# Nanobody substitutions against a Hymenobacter LytTR-type protein

The target is an HTH LytTR-type domain-containing protein from Hymenobacter, possibly a single domain of it: MRLAEVWLFEISGSYTQIYFDQHRPLIPRTLQHLEQRLDGRVFFRANRQQIINLNWVESIEPWFSNTLKIRLRGGPEVEVSRQQSGRFRELLSL

The starting binder is a 113-residue nanobody (VHH): QVQLQESGGGLVQPGGSLRLSCAASGTTLSDNLVGWYRQAPGKERELVASIFPRGATIYAESVEGRFTISRDNVKNTLYLQMNSLKPEDTAMYYCRDFSTESWGQGTQVTVSS

Modelled complex:
Amino acid sequence: MRLAEVWLFEISGSYTQIYFDQHRPLIPRTLQHLEQRLDGRVFFRANRQQIINLNWVESIEPWFSNTLKIRLRGGPEVEVSRQQSGRFRELLSL
Amino acid sequence: QVQLQESGGGLVQPGGSLRLSCAASGTTLSDNLVGWYRQAPGKERELVASIFPRGATIYAESVEGRFTISRDNVKNTLYLQMNSLKPEDTAMYYCRDFSTESWGQGTQVTVSS
């Protein structure tokens, strides 16, 4: 499994579900742990439940309450929380 | 070695249009998060527009509806179409490849009557 092929990490009970190709393996790692180890130029914490791969983002649009709605390749929609929407814009800033 | 070279800047009247180009070598722009930034005299560099590898775009509020970011994957070139230009758009415009943390040298856009 290459990290570049992963498009989503998502909380699933006590585990984190990895999304790549048609595979959905579970790992015993928190999103906080993953966020500290993953390349922050590529992987972004969208909300409390999800980390997305920015290379798989197909569309971005404004959503309720100063949030963003992001569509990933393959159809999943991910809401970027209000707090993380500010950080998303800062990621793109100097 | 990544190189980014901007062109297409110049002097234009308010309401006019320009198209900026950023030619890249040493990287494949379609694989990367890339964008345009600008810096006016005495101000901090700010994001103008970005395009993601899968084609999603984001724009600064001040340019939305007037500017369009695009790319040509065959020429490995990033574009910024700037319409309805205003004096406040006057700045040095830079191409950035966020994925490689690379910057171009800039092209000057001056909007003045």

The site on the target combines helical residues, including Leu54, Phe88, Leu91 and Leu92, with a strand from Glu58 to Ile60 and loops carrying Arg41 and Arg73. The nanobody meets it with all three complementarity-determining regions (CDRs) and with framework residues Tyr37 and Leu47.

All structures and outcomes here are computed, and none has been measured. Numbering runs sequentially along each chain, without an antibody scheme. Each candidate adds substitutions to the working design, the best nanobody so far, and is compared with it.

## L33F/S99G

Binder Leu33 in CDR1 rests against target Leu92, and Ser99 in CDR3 hydrogen-bonds through its backbone to target Arg41. With phenylalanine and glycine in their places, the candidate is predicted to bind worse. It has no reliable binding pose. The ring may crowd the interface, or glycine may loosen the loop.

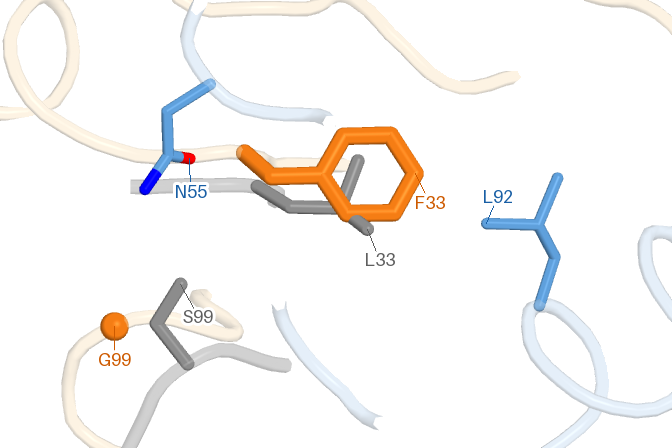
L33F/S99G near target Asn55 and Leu92, with old side chains in gray, new ones in orange and target residues in blue. Here and below, any dashes link polar atoms that lie close in one sampled model; the text counts only contacts that most of the models share.

## F52Y/F98S

Phe52 in CDR2 contacts target Leu54, Ile60 and Phe88, while Phe98 in CDR3 lies against target Arg41 and Leu91. Predicted affinity decreases when they become tyrosine and serine, and the complex is poorly defined. Both substitutions bring a hydroxyl toward nonpolar surface, where it could lose water without finding a partner.

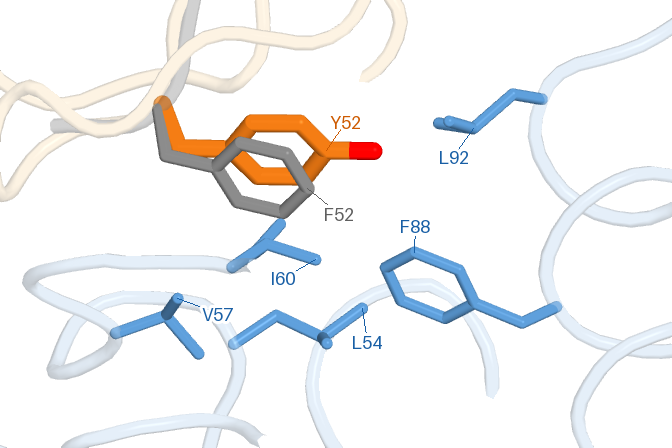
F52Y overlaid on the earlier pose, with target Leu54, Ile60 and Phe88.

## R54T/F98Q

Arg54 in CDR2 touches target Trp56, Glu58 and Arg73, the last of which shares its positive charge. It becomes threonine, and glutamine replaces Phe98 beside target Arg41 and Leu91. The pair comes out behind in the prediction, with an uncertain pose. Any relief of charge repulsion is apparently outweighed, perhaps by lost hydrophobic packing.

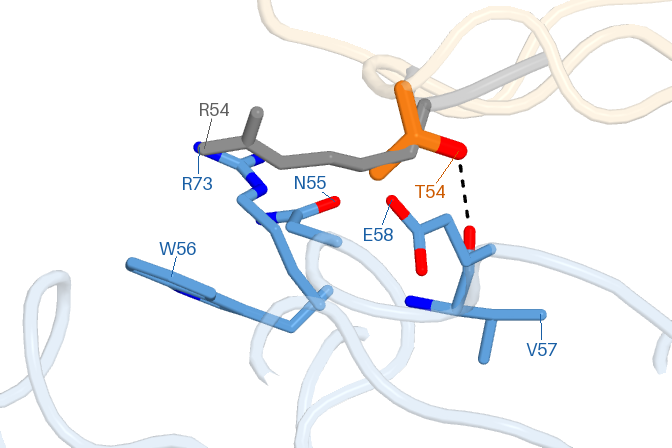
R54T beside target Trp56, Glu58 and Arg73.

## L33F/R54D

Phenylalanine again replaces Leu33 at target Leu92, while aspartate reverses the charge of Arg54 next to target Arg73. This candidate underperforms in silico and cannot be placed with confidence. Aspartate could pair with the arginine, but target Glu58 is also close and might repel it. The ring at 33 is an equally plausible cause.

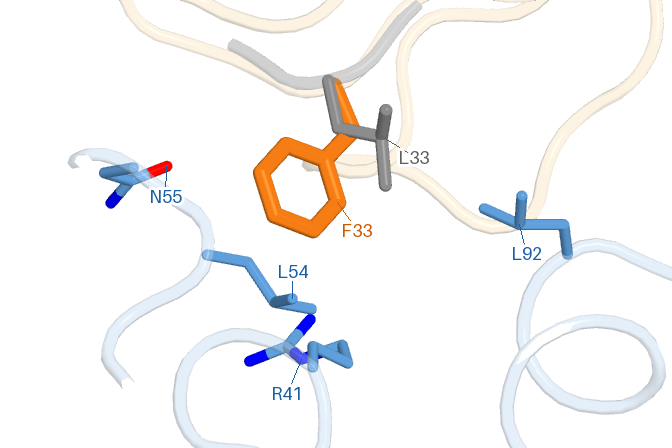
L33F superposed on the earlier pose, near target Leu54 and Leu92.

## R54S

Serine alone replaces Arg54, the neighbor of target Trp56, Glu58 and Arg73. The substitution is predicted to diminish binding, and no dependable pose emerges. Removing the like charge is therefore insufficient in this background, possibly because a small polar group replaces the arginine's packing poorly.

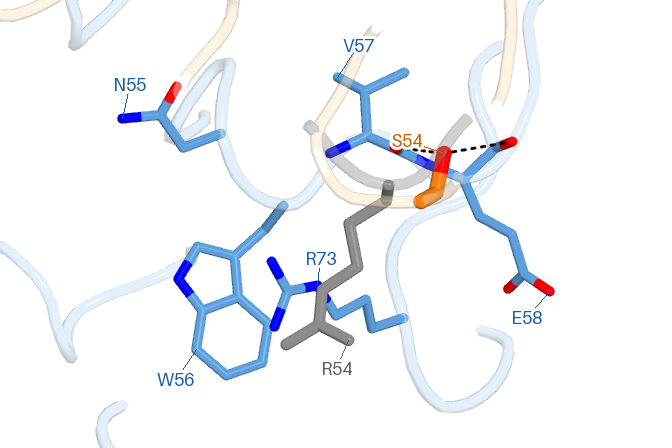
R54S with target Trp56, Glu58 and Arg73.

## D31N/P53S

Asp31 in CDR1 grazes target Asn55, and Pro53 in CDR2 sits against the same residue. Changing them to asparagine and serine gives a candidate that is predicted to bind worse. Its placement is unresolved. Proline restricts the backbone, so its loss may relax CDR2, although the effect of D31N cannot be separated.

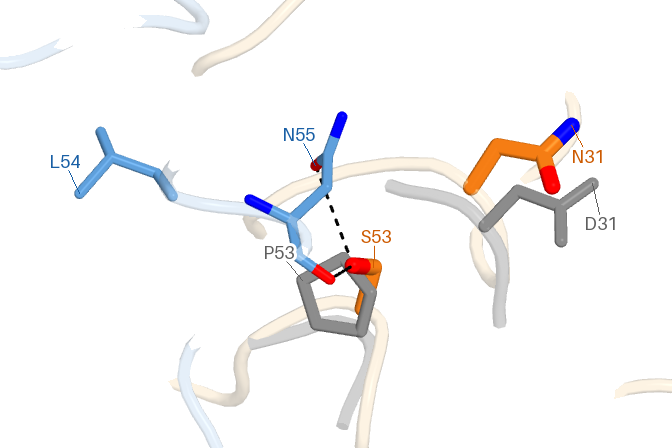
D31N/P53S near target Leu54 and Asn55.

## F98E

Glutamate takes the place of Phe98, which contacts target Arg41 and Leu91. Predicted affinity decreases, and the nanobody finds no well-defined position. Although a salt bridge to the arginine is conceivable, this result and the earlier serine and glutamine variants suggest that position 98 needs a hydrophobic side chain.

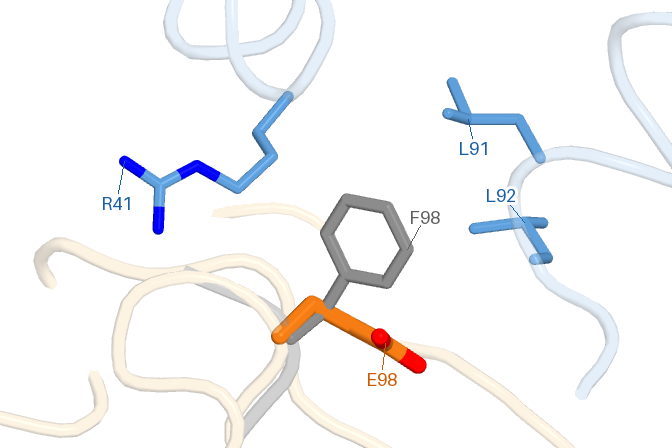
F98E laid onto the earlier pose, with target Arg41, Leu91 and Leu92.

## P53M/S99E

Methionine replaces Pro53 at target Asn55, and glutamate replaces Ser99, whose backbone bonds to target Arg41. The candidate comes out behind in the prediction, without a trustworthy pose. A second loss of the proline is consistent with a role in shaping CDR2, but again the substitution is not isolated.

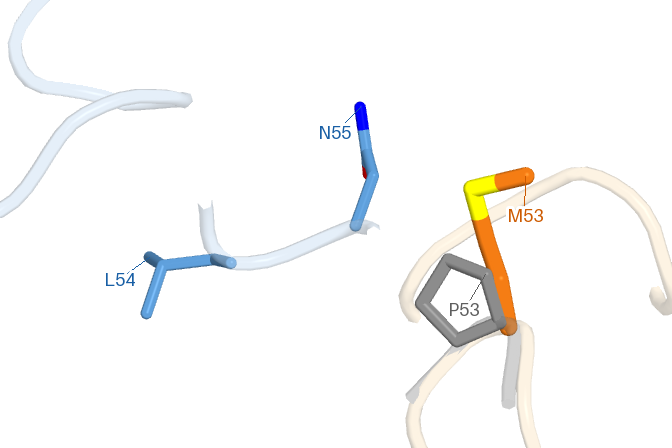
P53M beside target Leu54 and Asn55.

## S50D

Ser50 in CDR2, in marginal contact with target Leu92, becomes aspartate. The variant underperforms in silico and leaves the binding geometry uncertain. A likely cost is the partial burial of a negative charge beside a leucine, which offers nothing to compensate it.

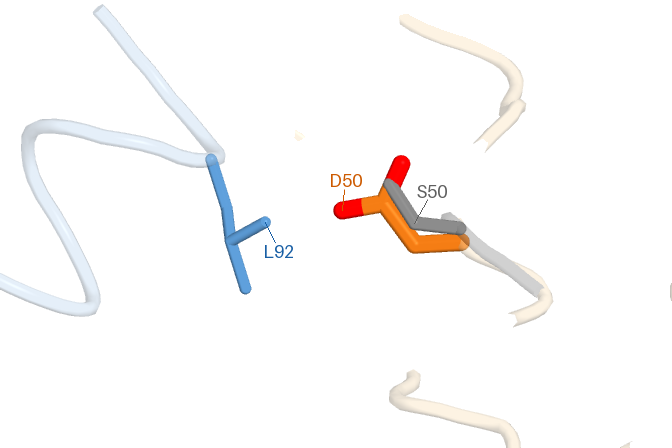
S50D next to target Leu92.

## R54A/F98L

Alanine replaces Arg54 beside target Trp56, Glu58 and Arg73, and leucine replaces Phe98 beside target Arg41 and Leu91. The candidate is predicted to bind far better and becomes the working design.

Ala54 fits against target Trp56, Val57 and Arg73, and Leu98 contacts target Leu92. Binder Ala56 also gains a backbone-to-backbone hydrogen bond with target Glu58. A small, uncharged side chain at 54 may let CDR2 settle against the strand, while leucine keeps position 98 hydrophobic. Neither substitution can be credited alone.

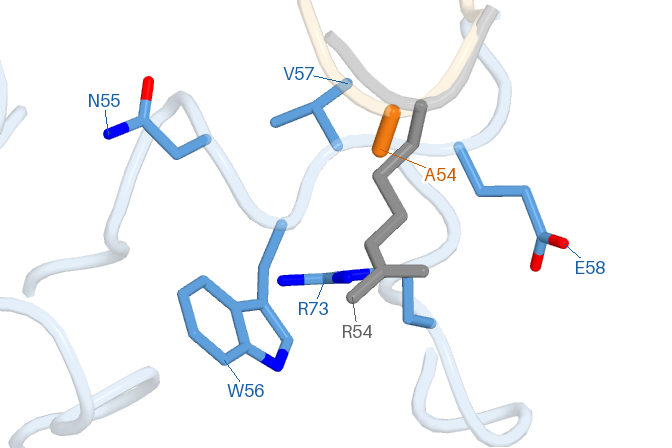
R54A with target Trp56, Val57, Glu58 and Arg73.

## L33V/A54N

Leu33, on target Leu92, shortens to valine, and Ala54, against target Trp56, Val57 and Arg73, grows to asparagine. Predicted affinity decreases sharply, and the pose is no longer reliable. Valine may fall short of the leucine, or the polar amide may disturb the fit of CDR2.

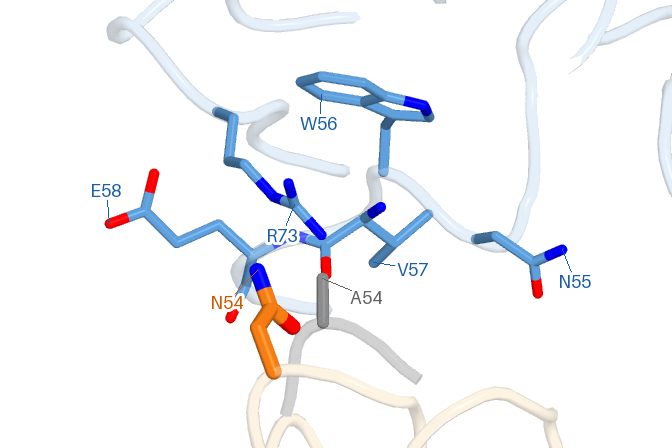
A54N near target Trp56, Val57 and Arg73.

## I58F

Ile58 in CDR2, which at this stage contacts target Phe88 and Leu92, becomes phenylalanine. The substitution is predicted to boost binding and is carried forward. The ring keeps both partners and also reaches target Ile60 and Arg89. It probably fills the hydrophobic surface between strand and helix more completely, and as the sole change it accounts for the gain.

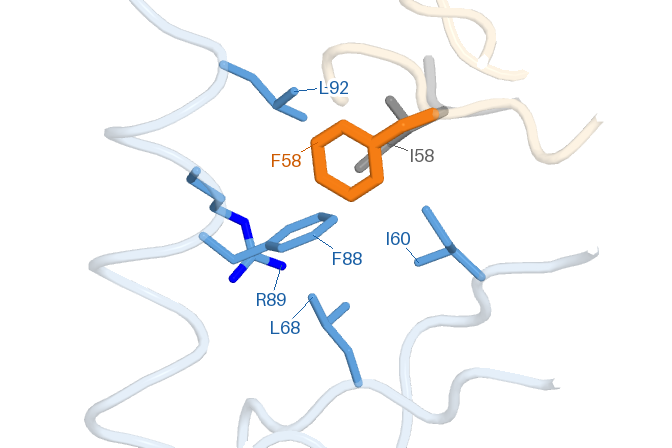
I58F among target Ile60, Leu68, Phe88, Arg89 and Leu92.

## D31L/S99E

Asp31 and Ser99 now only brush target Asn55 and Arg41, respectively. With leucine and glutamate at these positions, the candidate is predicted to bind worse. Leu31 finds no stable partner, Glu99 remains at the fringe of target Arg41, and binder Leu98 loses contact with target Leu92. The substitutions appear to add little while disturbing nearby packing.

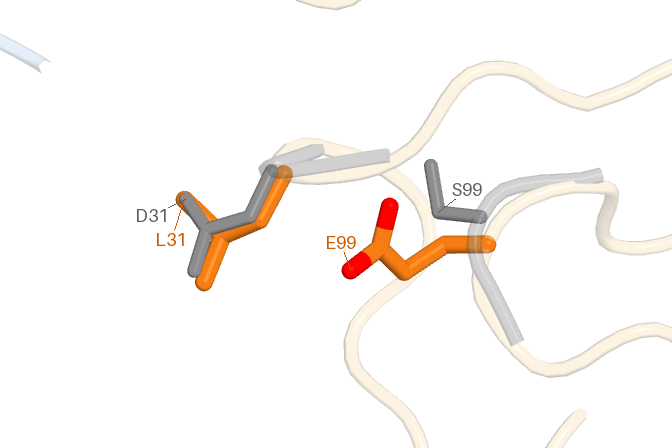
Close-up of D31L/S99E, with no target residue near enough to be drawn.

## V34T/T57L

Val34 in CDR1 has no persistent target contact, and Thr57 in CDR2 just reaches target Ile60. Replacing them with threonine and leucine leaves predicted affinity essentially unchanged, so the working design stays. Both positions remain peripheral, which may explain the tolerance. A hydrogen bond from binder Arg96 to the backbone of target Ser93 disappears without evident cost.

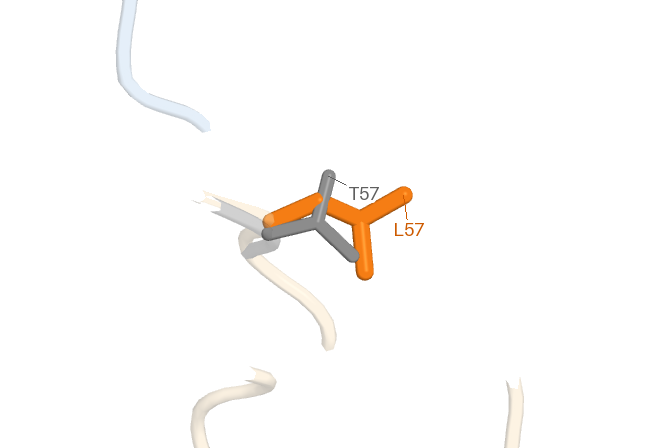
Close-up of T57L, with no target residue within drawing range.

## S50Y/F58I

Tyrosine replaces Ser50 at the edge of target Leu92, and Phe58, against target Ile60, Phe88, Arg89 and Leu92, reverts to isoleucine. The pair comes out far behind in the prediction.

Tyr50 now presses on target Leu92, but binder Leu33 and Leu47 lose that residue, and the bond from Arg96 to target Ser93 breaks. Ile58 misses target Arg89, while Phe52 gains target Val57. The tyrosine may displace existing packing, adding to the expected cost of removing the ring at 58.

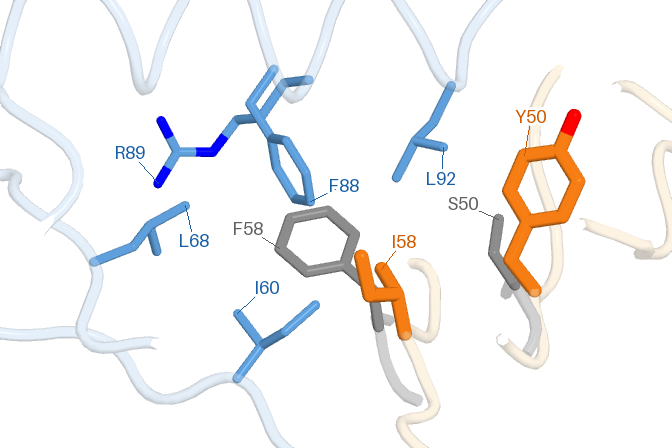
S50Y/F58I with target Ile60, Phe88, Arg89 and Leu92.

## F58Y/L98E

Phe58 gains a hydroxyl amid target Ile60, Phe88, Arg89 and Leu92, and Leu98, on target Leu92, becomes glutamate. The candidate is predicted to bind much worse and lacks a credible pose. Glutamate at 98 was already unfavorable alone, so it may explain the loss, leaving the effect of tyrosine unresolved.

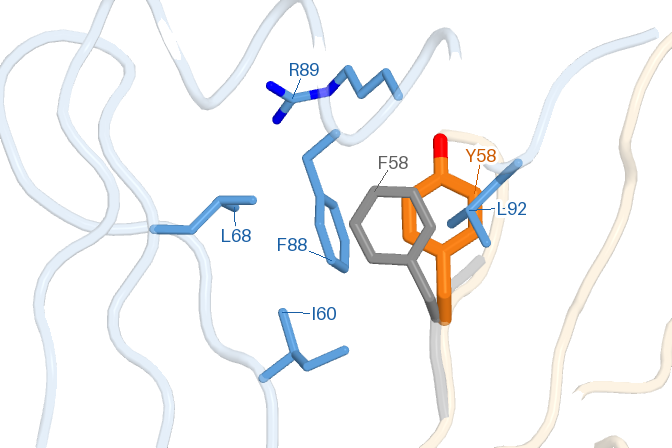
F58Y overlaid on the earlier pose, among target Ile60, Phe88, Arg89 and Leu92.

## L33I/S99E

Leu33, against target Leu92, becomes isoleucine, and Ser99, at the margin of target Arg41, becomes glutamate. This candidate outperforms the working design in silico and replaces it.

Ile33 spans target Leu54 and Leu92, whereas Glu99 still only skims target Arg41. Binder Leu98 shifts from target Leu92 to Leu91, Arg45 leaves target Leu94, and Arg96 loses its bond to target Ser93. The broader contact of isoleucine is a plausible source of the gain, particularly since S99E also occurs in two unfavorable candidates, but neither substitution is tested alone.

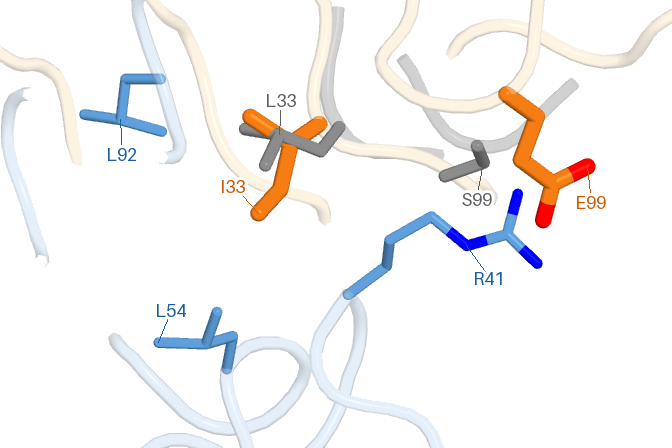
L33I/S99E near target Arg41, Leu54 and Leu92.

## A54P/L98F

Proline replaces Ala54, now against target Trp56 and Arg73, and Leu98, on target Leu91, returns to phenylalanine. Together they are predicted to diminish binding greatly.

Pro54 additionally touches target Asn55, Val57 and Glu58, Phe98 adds target Arg41 and Leu92, and Phe52 reaches target Val57. These wider contacts do not explain the loss. Consecutive prolines might strain CDR2, or the ring at 98 might fit less well than leucine.

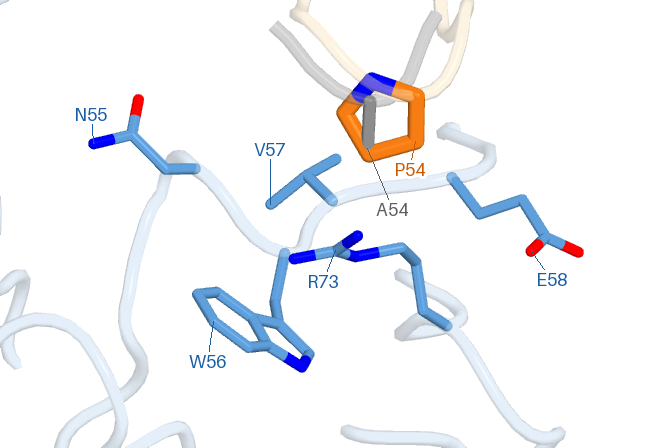
A54P beside target Asn55, Trp56, Val57, Glu58 and Arg73.

## F58I/E99F

Phe58, now contacting target Ile60, Leu68, Phe88, Arg89 and Leu92, reverts to isoleucine, and phenylalanine replaces Glu99 near target Arg41. Predicted affinity decreases.

Ile58 retains only target Leu92. Phe99 lies against target Arg41 and Val42 and makes a backbone hydrogen bond to the arginine, while Phe52 gains target Val57. These additions apparently cannot make up for the packing lost at 58.

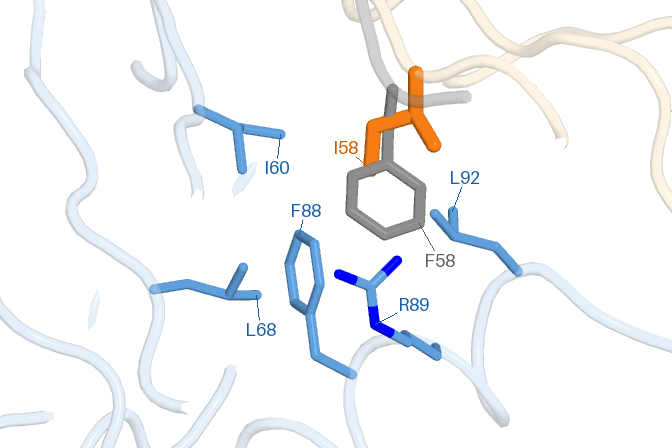
F58I with target Ile60, Leu68, Phe88, Arg89 and Leu92.

## The resulting design

The best design overall carries L33I/R54A/I58F/F98L/S99E: QVQLQESGGGLVQPGGSLRLSCAASGTTLSDNIVGWYRQAPGKERELVASIFPAGATFYAESVEGRFTISRDNVKNTLYLQMNSLKPEDTAMYYCRDLETESWGQGTQVTVSS

It is predicted to bind far better than the starting nanobody, and its interface is modelled with confidence.

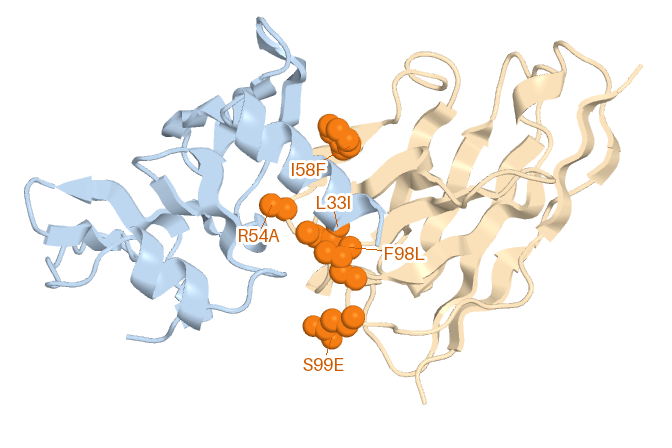
The final complex, with the target in pale blue, the binder in pale orange and side chains that differ from the start as orange spheres.

## What the target favors

The predictions favor close hydrophobic packing around target Leu92 and Phe88. Binder Ile33, Tyr37, Leu47, Phe52 and Phe58 all converge on target Leu92, with Tyr37 also hydrogen-bonding to its backbone. Phenylalanine at 58 has the clearest individual support, and it reaches across to target Ile60 and Leu68. The best design also uses medium-sized aliphatic residues at 33 and 98, against target Leu54 and Leu91 respectively, and framework Trp103 covers target Leu94.

Beside the target's strand, the predictions favor a compact CDR2 that retains Pro53, has alanine at 54 and lets the backbone of Ala56 pair with target Glu58. Binder positions 34 and 57 appear tolerant, and no particular side chain is established as necessary at 99.

The predictions disfavor polar or charged residues at 98, aspartate at 50 and serine at 54. Evidence from paired substitutions also argues, less firmly, against phenylalanine or valine at 33, tyrosine at 50 or 52, and other polar residues or proline at 54. Neither an acidic residue placed near a target arginine nor a wider set of contacts reliably raises predicted affinity. The better guide is whether a side chain fits the nonpolar surface without displacing its neighbors.